Client: The target is the DUF6894 domain-containing protein from Sphingomonas, and the binder is a 77-residue minibinder. How does the starting design sit?
Target: MAHYYLNLINGYGFTPDQEGEDFPDLDAARERAKESVRSILSDEIKSAGLINLRGRIDIADHRGAVVTTLPFRDAIELKLDDSPPEREAK
Starting design: QELSEEQNKKIYEVSKILFKEVIKEIKKKGKYDEEYLRSKVYEYIEEYFIKEGLNNELYYEQFRNVMLMKVVRYYSQ

Structure prediction before any mutation:
């Protein structure tokens, strides 16, 4: 178990995670950050029809060192091309 | 425009108060209500930030994001 802080950085500033959370490993913390970003984006879609990917979550350890980052764009997959997917060759 | 470090710190402090209220409502209803959260965020901005003459939209978006992260954490515990 390790304690990580999920700090939000976006166009409105830096918002530190004052409490943090215990995770089994860094991958678990990164998955939680994805869940948080998806919640933010989902709420913006529902309330304003807006997809705003300007932001990230910095995952920091107990010393405050950023051990990894999660840009908002990495929490989701965008498919923007109008072309139909290619059929699989068999 | 960004919120200052002091403004973001105040959002964090006020969010702790609102989060206690949100958790009580979740326990009472047995579920998270997104529209309830949005309305309370606006209410709290008017109560705690209106005298500062600040753009409510900047406060709304950052405060909502903080609250959504707290709710995600609550349901993941």
């Amino acid at each position: 178990m390790a304690h990580y802080y999920l700090n939000l950085i976006n166009g409105y500033g830096f918002t530190p995670d004052q409490e943090g959370e215990d995770f089994p490993d860094l991958d678990a913390a990164r998955e939680r950050a994805k869940e948080s970003v998806r919640s933010i984006l989902s709420d913006e879609i529902k309330s304003a029809g807006l997809i705003n990917l300007r932001g990230r979550i910095d995952i920091a350890d107990h010393r405050g060192a950023v051990v990894t980052t999660l840009p908002f764009r990495d929490a989701i997959e965008l498919k923007l091309d109008d072309s139909p997917p290619e059929r699989e060759a068999k | 425009q960004e919120l200052s470090e002091e403004q973001n710190k105040k959002i964090y402090e006020v969010s702790k108060i609102l989060f206690k209220e949100v958790i009580k409502e979740i326990k009472k209803k047995g579920k998270y209500d997104e529209e309830y959260l949005r309305s309370k965020v606006y209410e709290y901005i008017e109560e705690y930030f209106i005298k500062e003459g600040l753009n409510n939209e900047l406060y709304y978006e950052q405060f909502r994001n903080v609250m959504l992260m707290k709710v995600v954490r609550y349901y993941s515990q």

Consultant: Helix 3 of the binder covers most of the site. Its Leu68, Met69 and Val72 lie against the target's Leu6, Glu35, Ser36, Ile40 and Asp43. Farther along, binder Arg73 forms salt bridges with target Asp17 and Glu21. Toward the helix's start, binder Leu58, Glu61 and Gln62 meet target Tyr12. Helices 1 and 2 add contacts at the edges. Every structure here is modelled, and each effect on binding is a computed judgment, drawn from how a structure prediction model scored the interface; nothing has been measured.

Client: Start with Arg73His, on helix 3.

Consultant: Arg73 pairs with target Asp17 and Glu21, both acidic. The substitution is disfavored by the calculation, so the starting design remains the best design so far. His73 hydrogen-bonds to target Glu21 and Arg32 but loses both salt bridges. Histidine is shorter and often uncharged, which probably suits this acidic patch less well.

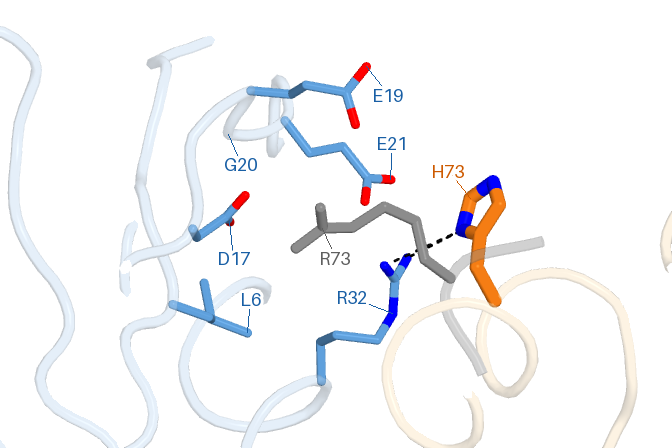
Close-up of Arg73His, old side chain gray, new one orange, and target residues blue, including Asp17, Glu21 and Arg32. The close-ups each come from a single predicted structure, whose polar contacts are dashed; the description keeps to bonds found in a majority of the models.

Client: Then Gln62Phe, also on helix 3?

Consultant: Gln62 hydrogen-bonds to target Asn10 and Thr15 and rests on target Tyr12. Phenylalanine there is predicted to diminish binding, and the starting design stays in place. Phe62 makes only slight contact with target Phe14 and Thr15. A likely reason is that its ring cannot replace the lost hydrogen bonds.

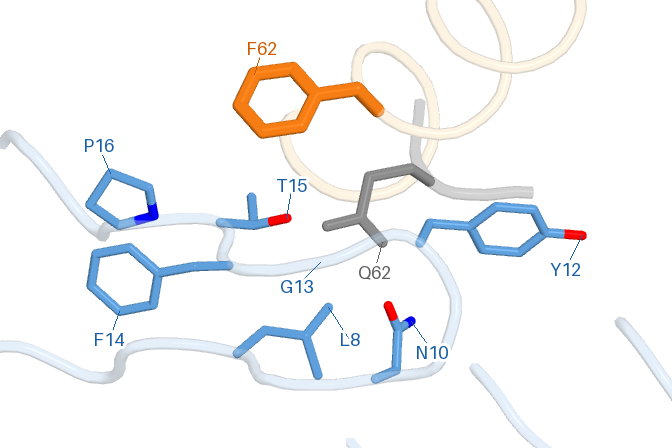
Close-up of Gln62Phe, with target residues including Asn10, Tyr12, Phe14 and Thr15.

Client: What about Val72Arg?

Consultant: Val72, near the end of helix 3, touches target Glu35 and Ser36. The calculation disfavors this design too, and nothing is carried forward. Arg72 keeps its contact with Glu35 but not with Ser36, while binder Tyr12 gains a hydrogen bond to target Glu19. Arginine's opposite charge should suit Glu35, yet no salt bridge appears, and the contacts don't explain the drop.

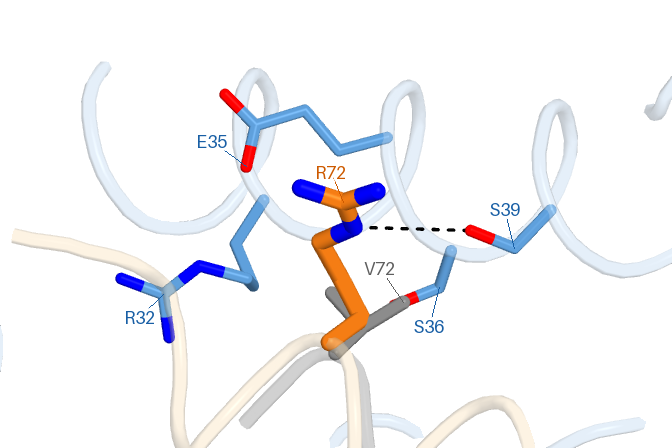
Close-up of Val72Arg, with target Arg32, Glu35, Ser36 and Ser39.

Client: And Gln77Asn, at the very end of the chain?

Consultant: Gln77 only grazes target Glu21. The prediction is essentially unchanged, so the starting design is kept. Asn77 does gain a hydrogen bond to Glu21, but a single polar contact at a chain end, which is probably mobile, may count for little.

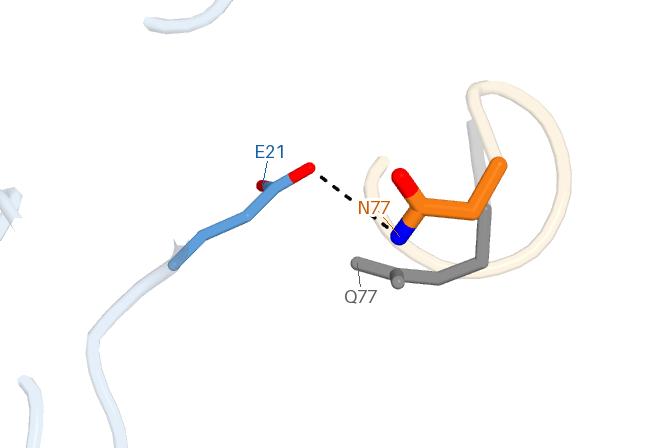
Close-up of Gln77Asn, with target Glu21.

Client: Back to position 73, with Arg73Leu.

Consultant: The arginine again starts with its salt bridges to target Asp17 and Glu21. Leucine is predicted to diminish binding, and the best design so far doesn't change. Leu73 still lies against Glu21, and binder Tyr12 picks up a hydrogen bond to Asp17. Leucine has no charge to offer two acids, the probable weakness here.

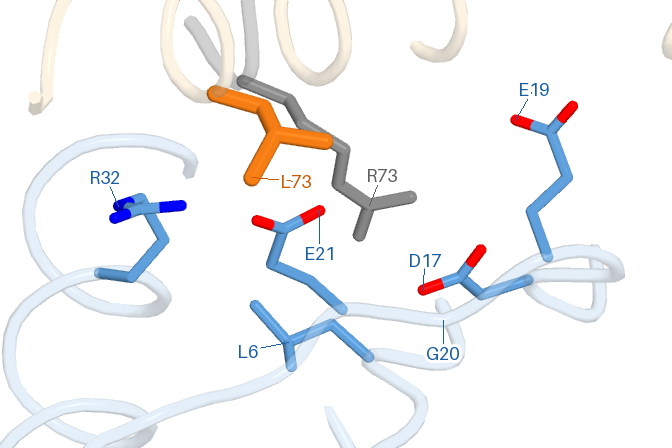
Close-up of Arg73Leu, with target residues including Asp17, Glu19 and Glu21.

Client: Try helix 2: Tyr42Phe.

Consultant: Tyr42 has no steady contact with the target. Removing its hydroxyl is favored by the calculation, and Tyr42Phe is carried forward as the best design so far. Phe42 now touches target Asp43. Meanwhile, three salt bridges disappear: binder Glu34 with target Lys46, Arg38 with Asp43, and Arg64 with Glu44. The contacts alone don't account for the gain.

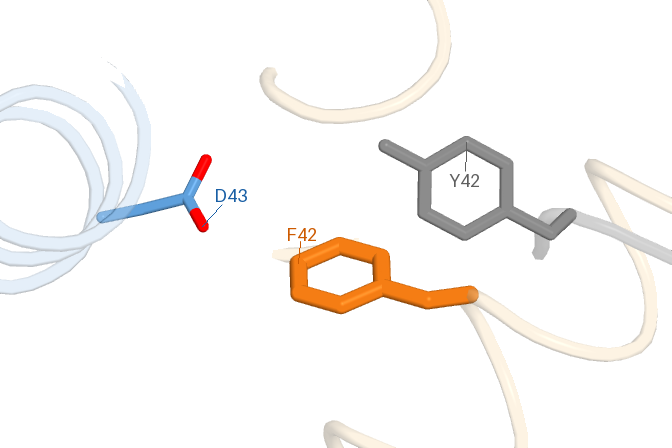
Close-up of Tyr42Phe, the old binder laid onto the new pose, with target Asp43.

Client: On that design, Asn8Tyr in helix 1?

Consultant: Asn8 hydrogen-bonds to target Thr15. The substitution is strongly disfavored, and the Tyr42Phe design stands. Tyr8 lies against target Phe14 and hydrogen-bonds to its backbone, but binder Gln62 loses its bond to target Asn10, and Leu3 loses a backbone pairing with target Tyr12. The larger ring may be crowding its neighbors.

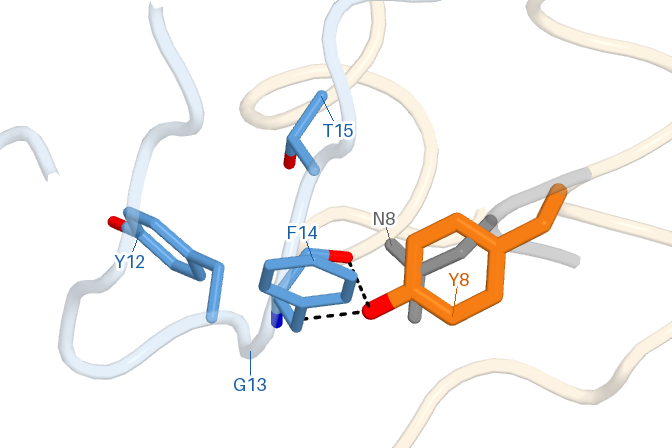
Close-up of Asn8Tyr, with target Tyr12, Gly13, Phe14 and Thr15.

Client: Also on helix 1, Ile11Val?

Consultant: Ile11 makes no steady contact with the target. This small trim is predicted to boost binding, so Ile11Val joins Tyr42Phe in the best design so far. Val11 now reaches target Thr15. Nearby, binder Asn8 touches target Phe14, the backbone of Lys9 hydrogen-bonds to Gln18, and Tyr12 bonds to Asp17. Perhaps the smaller side chain lets helix 1 settle closer.

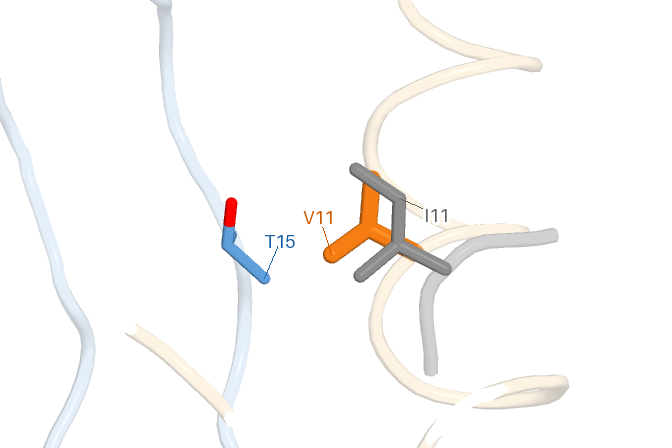
Close-up of Ile11Val, with target Thr15.

Client: Next door, Tyr12Lys?

Consultant: The binder's Tyr12 hydrogen-bonds to target Asp17 and Glu19 and lies across Asp17, Gln18 and Glu19. The calculation sees no real difference, so tyrosine is retained. Lys12 touches target Pro16 and Gln18 instead. Its positive charge should suit the acids nearby, but no salt bridge forms; losses and gains may roughly cancel.

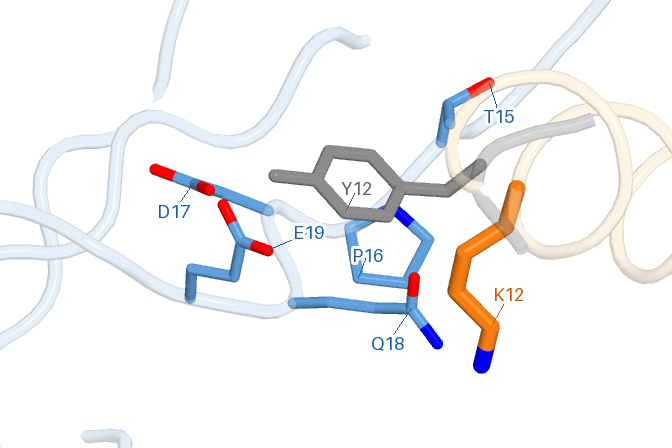
Close-up of Tyr12Lys, with target Thr15, Pro16, Asp17, Gln18 and Glu19.

Client: Leu58Asn, early in helix 3?

Consultant: Leu58 rests on target Tyr12. Predicted binding holds level, and the best design so far keeps its leucine. Asn58 rests on the same tyrosine, which may be why so little changes. Elsewhere, binder Ser76 gains a hydrogen bond to target Arg32 and Leu68 loses touch with Ser39.

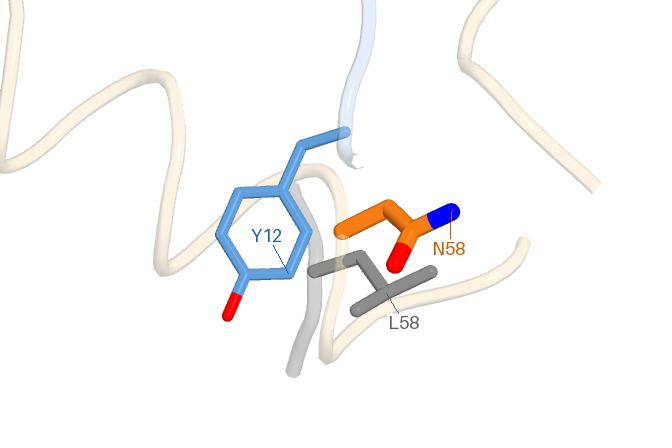
Close-up of Leu58Asn, with target Tyr12.

Client: Position 72 again, this time Val72Gln.

Consultant: Val72 still contacts target Glu35 and Ser36. Glutamine comes out about even, and valine stays. Gln72 hydrogen-bonds to Glu35 while losing Ser36, so a polar, uncharged side chain seems tolerable where arginine was not. The loss of Ser36 is common to both, so it can't by itself explain arginine's poorer result.

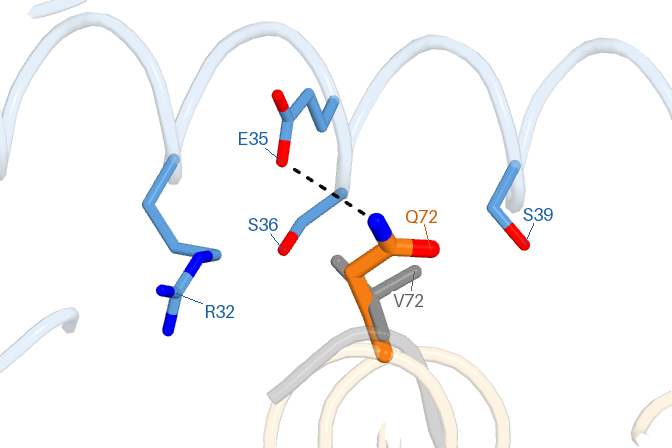
Close-up of Val72Gln, with target Arg32, Glu35, Ser36 and Ser39.

Client: How about Glu2Asn, in the loop before helix 1?

Consultant: Glu2 sits loosely by target Gly11 and Tyr12. The substitution is predicted to be neutral and isn't carried forward. Asn2 hydrogen-bonds to the backbone of target Phe14, but binder Leu3 loses its backbone pairing with target Tyr12. One polar contact may simply be traded for another.

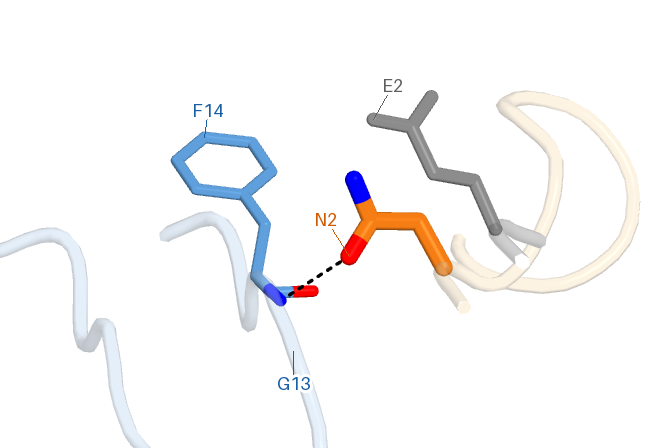
Close-up of Glu2Asn, the old binder laid onto the new pose, with target Gly13 and Phe14.

Client: And Leu54Asp, in the loop before helix 3?

Consultant: Leu54 has no steady contact with the target. Even so, aspartate is heavily disfavored by the calculation, and leucine remains. Asp54 doesn't touch the target either, while binder Val11 loses Thr15 and Asn8 loses Phe14. Since the effect is indirect, a charge replacing a greasy side chain may be upsetting the binder's own packing.

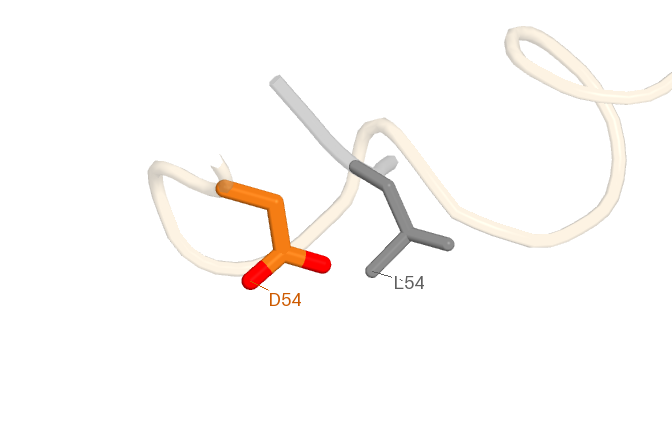
Close-up of Leu54Asp, the old binder laid onto the new pose, with no target residue close enough to be drawn.

Client: Met69Trp, in the middle of the helix 3 contact?

Consultant: Met69 nestles among target Leu6, Leu8, Ser36 and Ile40. Tryptophan is predicted to diminish binding greatly, so methionine is kept. Trp69 holds those contacts, adds Thr15 and Ile57, and hydrogen-bonds to the backbone of Leu6. Yet the whole pose shifts and helix 1 contacts are lost, which suggests the side chain is too bulky here.

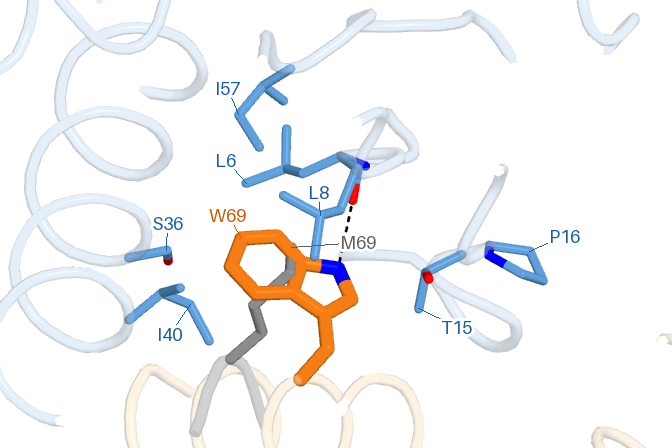
Close-up of Met69Trp, with target residues including Leu6, Leu8, Ser36, Ile40 and Ile57.

Client: Does Arg73Lys, which keeps the positive charge, fare differently?

Consultant: Arg73 is still bridging target Asp17 and Glu21. Lysine brings a steep predicted loss, and arginine stays. Lys73 forms a salt bridge with target Glu19 instead, keeping only loose contact with Glu21. Charge alone is apparently not enough; histidine, leucine and lysine all lose the double pairing.

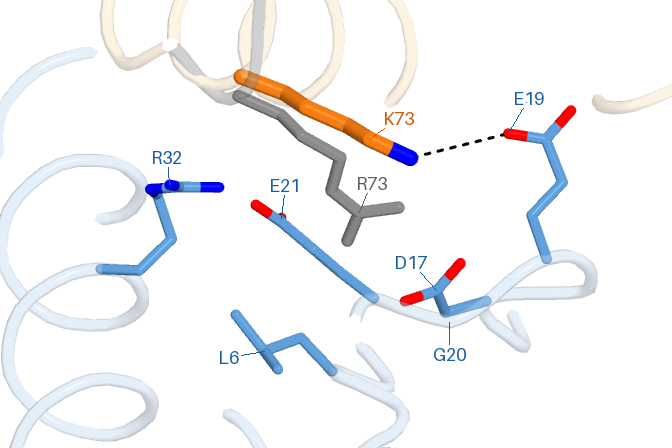
Close-up of Arg73Lys, with target residues including Asp17, Glu19 and Glu21.

Client: Glu61Leu, on helix 3?

Consultant: Glu61 touches target Tyr12 but sits near Asp43 and Glu44, which share its negative charge. Leucine is favored by the calculation, and Glu61Leu is added to the best design so far. Leu61 still lies on target Tyr12, and binder Asn65 gains a hydrogen bond to that tyrosine. Relief from the charge repulsion is a plausible reason.

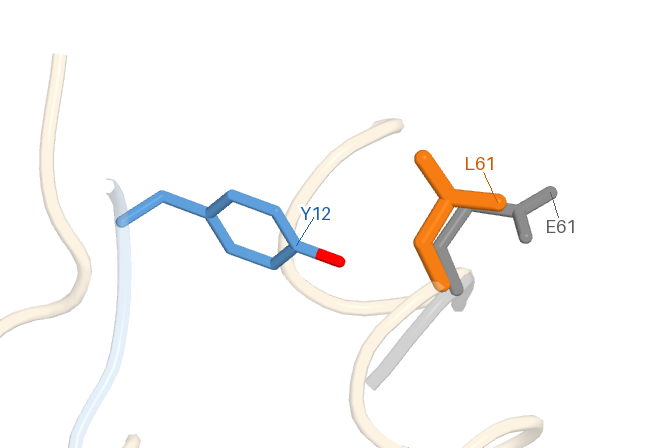
Close-up of Glu61Leu, with target Tyr12.

Client: With that in place, Leu68Arg?

Consultant: Leu68 covers target Ser39, Ile40 and Asp43. Arginine is strongly disfavored, so this design goes no further. Arg68 gains a salt bridge with Asp43 and hydrogen bonds to Ser39, yet loses Ile40. Greasy contact probably matters more at this spot than added charge.

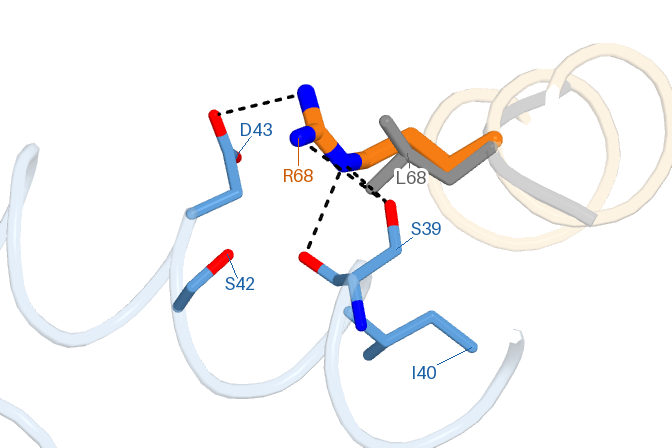
Close-up of Leu68Arg, with target Ser39, Ile40, Ser42 and Asp43.

Client: And Gln62Arg?

Consultant: Gln62 still bonds to target Asn10 and Thr15 and rests on target Tyr12. Arginine is predicted to weaken binding, leaving glutamine in place. Arg62 keeps Tyr12 and Thr15 and bonds to the backbone of Phe14, but gives up Asn10. Phenylalanine lost that bond as well, so it may be important.

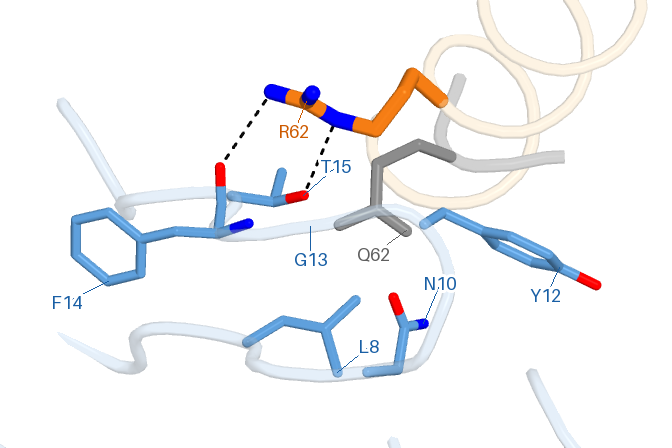
Close-up of Gln62Arg, with target residues including Asn10, Tyr12, Phe14 and Thr15.

Client: Which design is best overall, then?

Consultant: The one carrying Tyr42Phe + Ile11Val + Glu61Leu. It is predicted to bind far better than the starting design, with a confidently modelled interface.
Final design: QELSEEQNKKVYEVSKILFKEVIKEIKKKGKYDEEYLRSKVFEYIEEYFIKEGLNNELYYLQFRNVMLMKVVRYYSQ

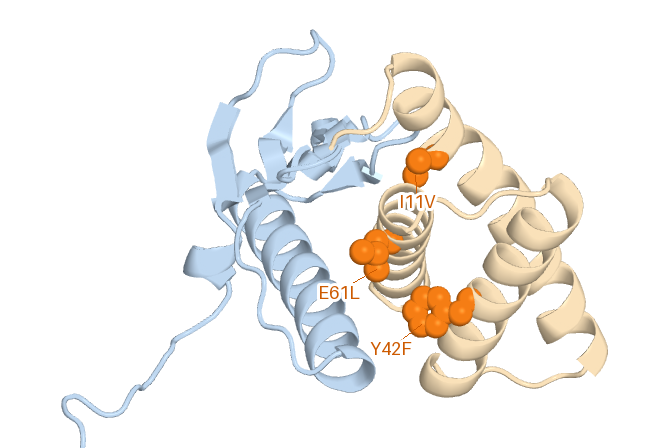
The whole final complex, target pale blue and binder pale orange, with the side chains that differ from the start as orange spheres.

Client: What does this target want from a binder?

Consultant: The predictions favor a helix that matches three surfaces. At the acidic one, target Asp17 and Glu21, they favor arginine at position 73 over histidine, leucine or lysine. By target Asn10 and Thr15, they favor glutamine at 62, which bonds to both. Around target Leu6, Ser36 and Ile40, they favor medium-sized greasy side chains: leucine at 68, methionine at 69.

Beside target Tyr12, leucine at 61 is preferred to glutamate, whose charge sits near target acids. Phenylalanine at 42 and valine at 11 also help in the calculation, though the reasons are less certain. Positions 2, 12, 58 and 77 tolerate the single swaps tried, and 72 accepts glutamine but not arginine.

The predictions advise against a bulky ring at 8 or 69, a charge at 68, and aspartate at 54, even though 54 never touches the target. New contacts alone are a poor guide: several disfavored designs gain them while losing others.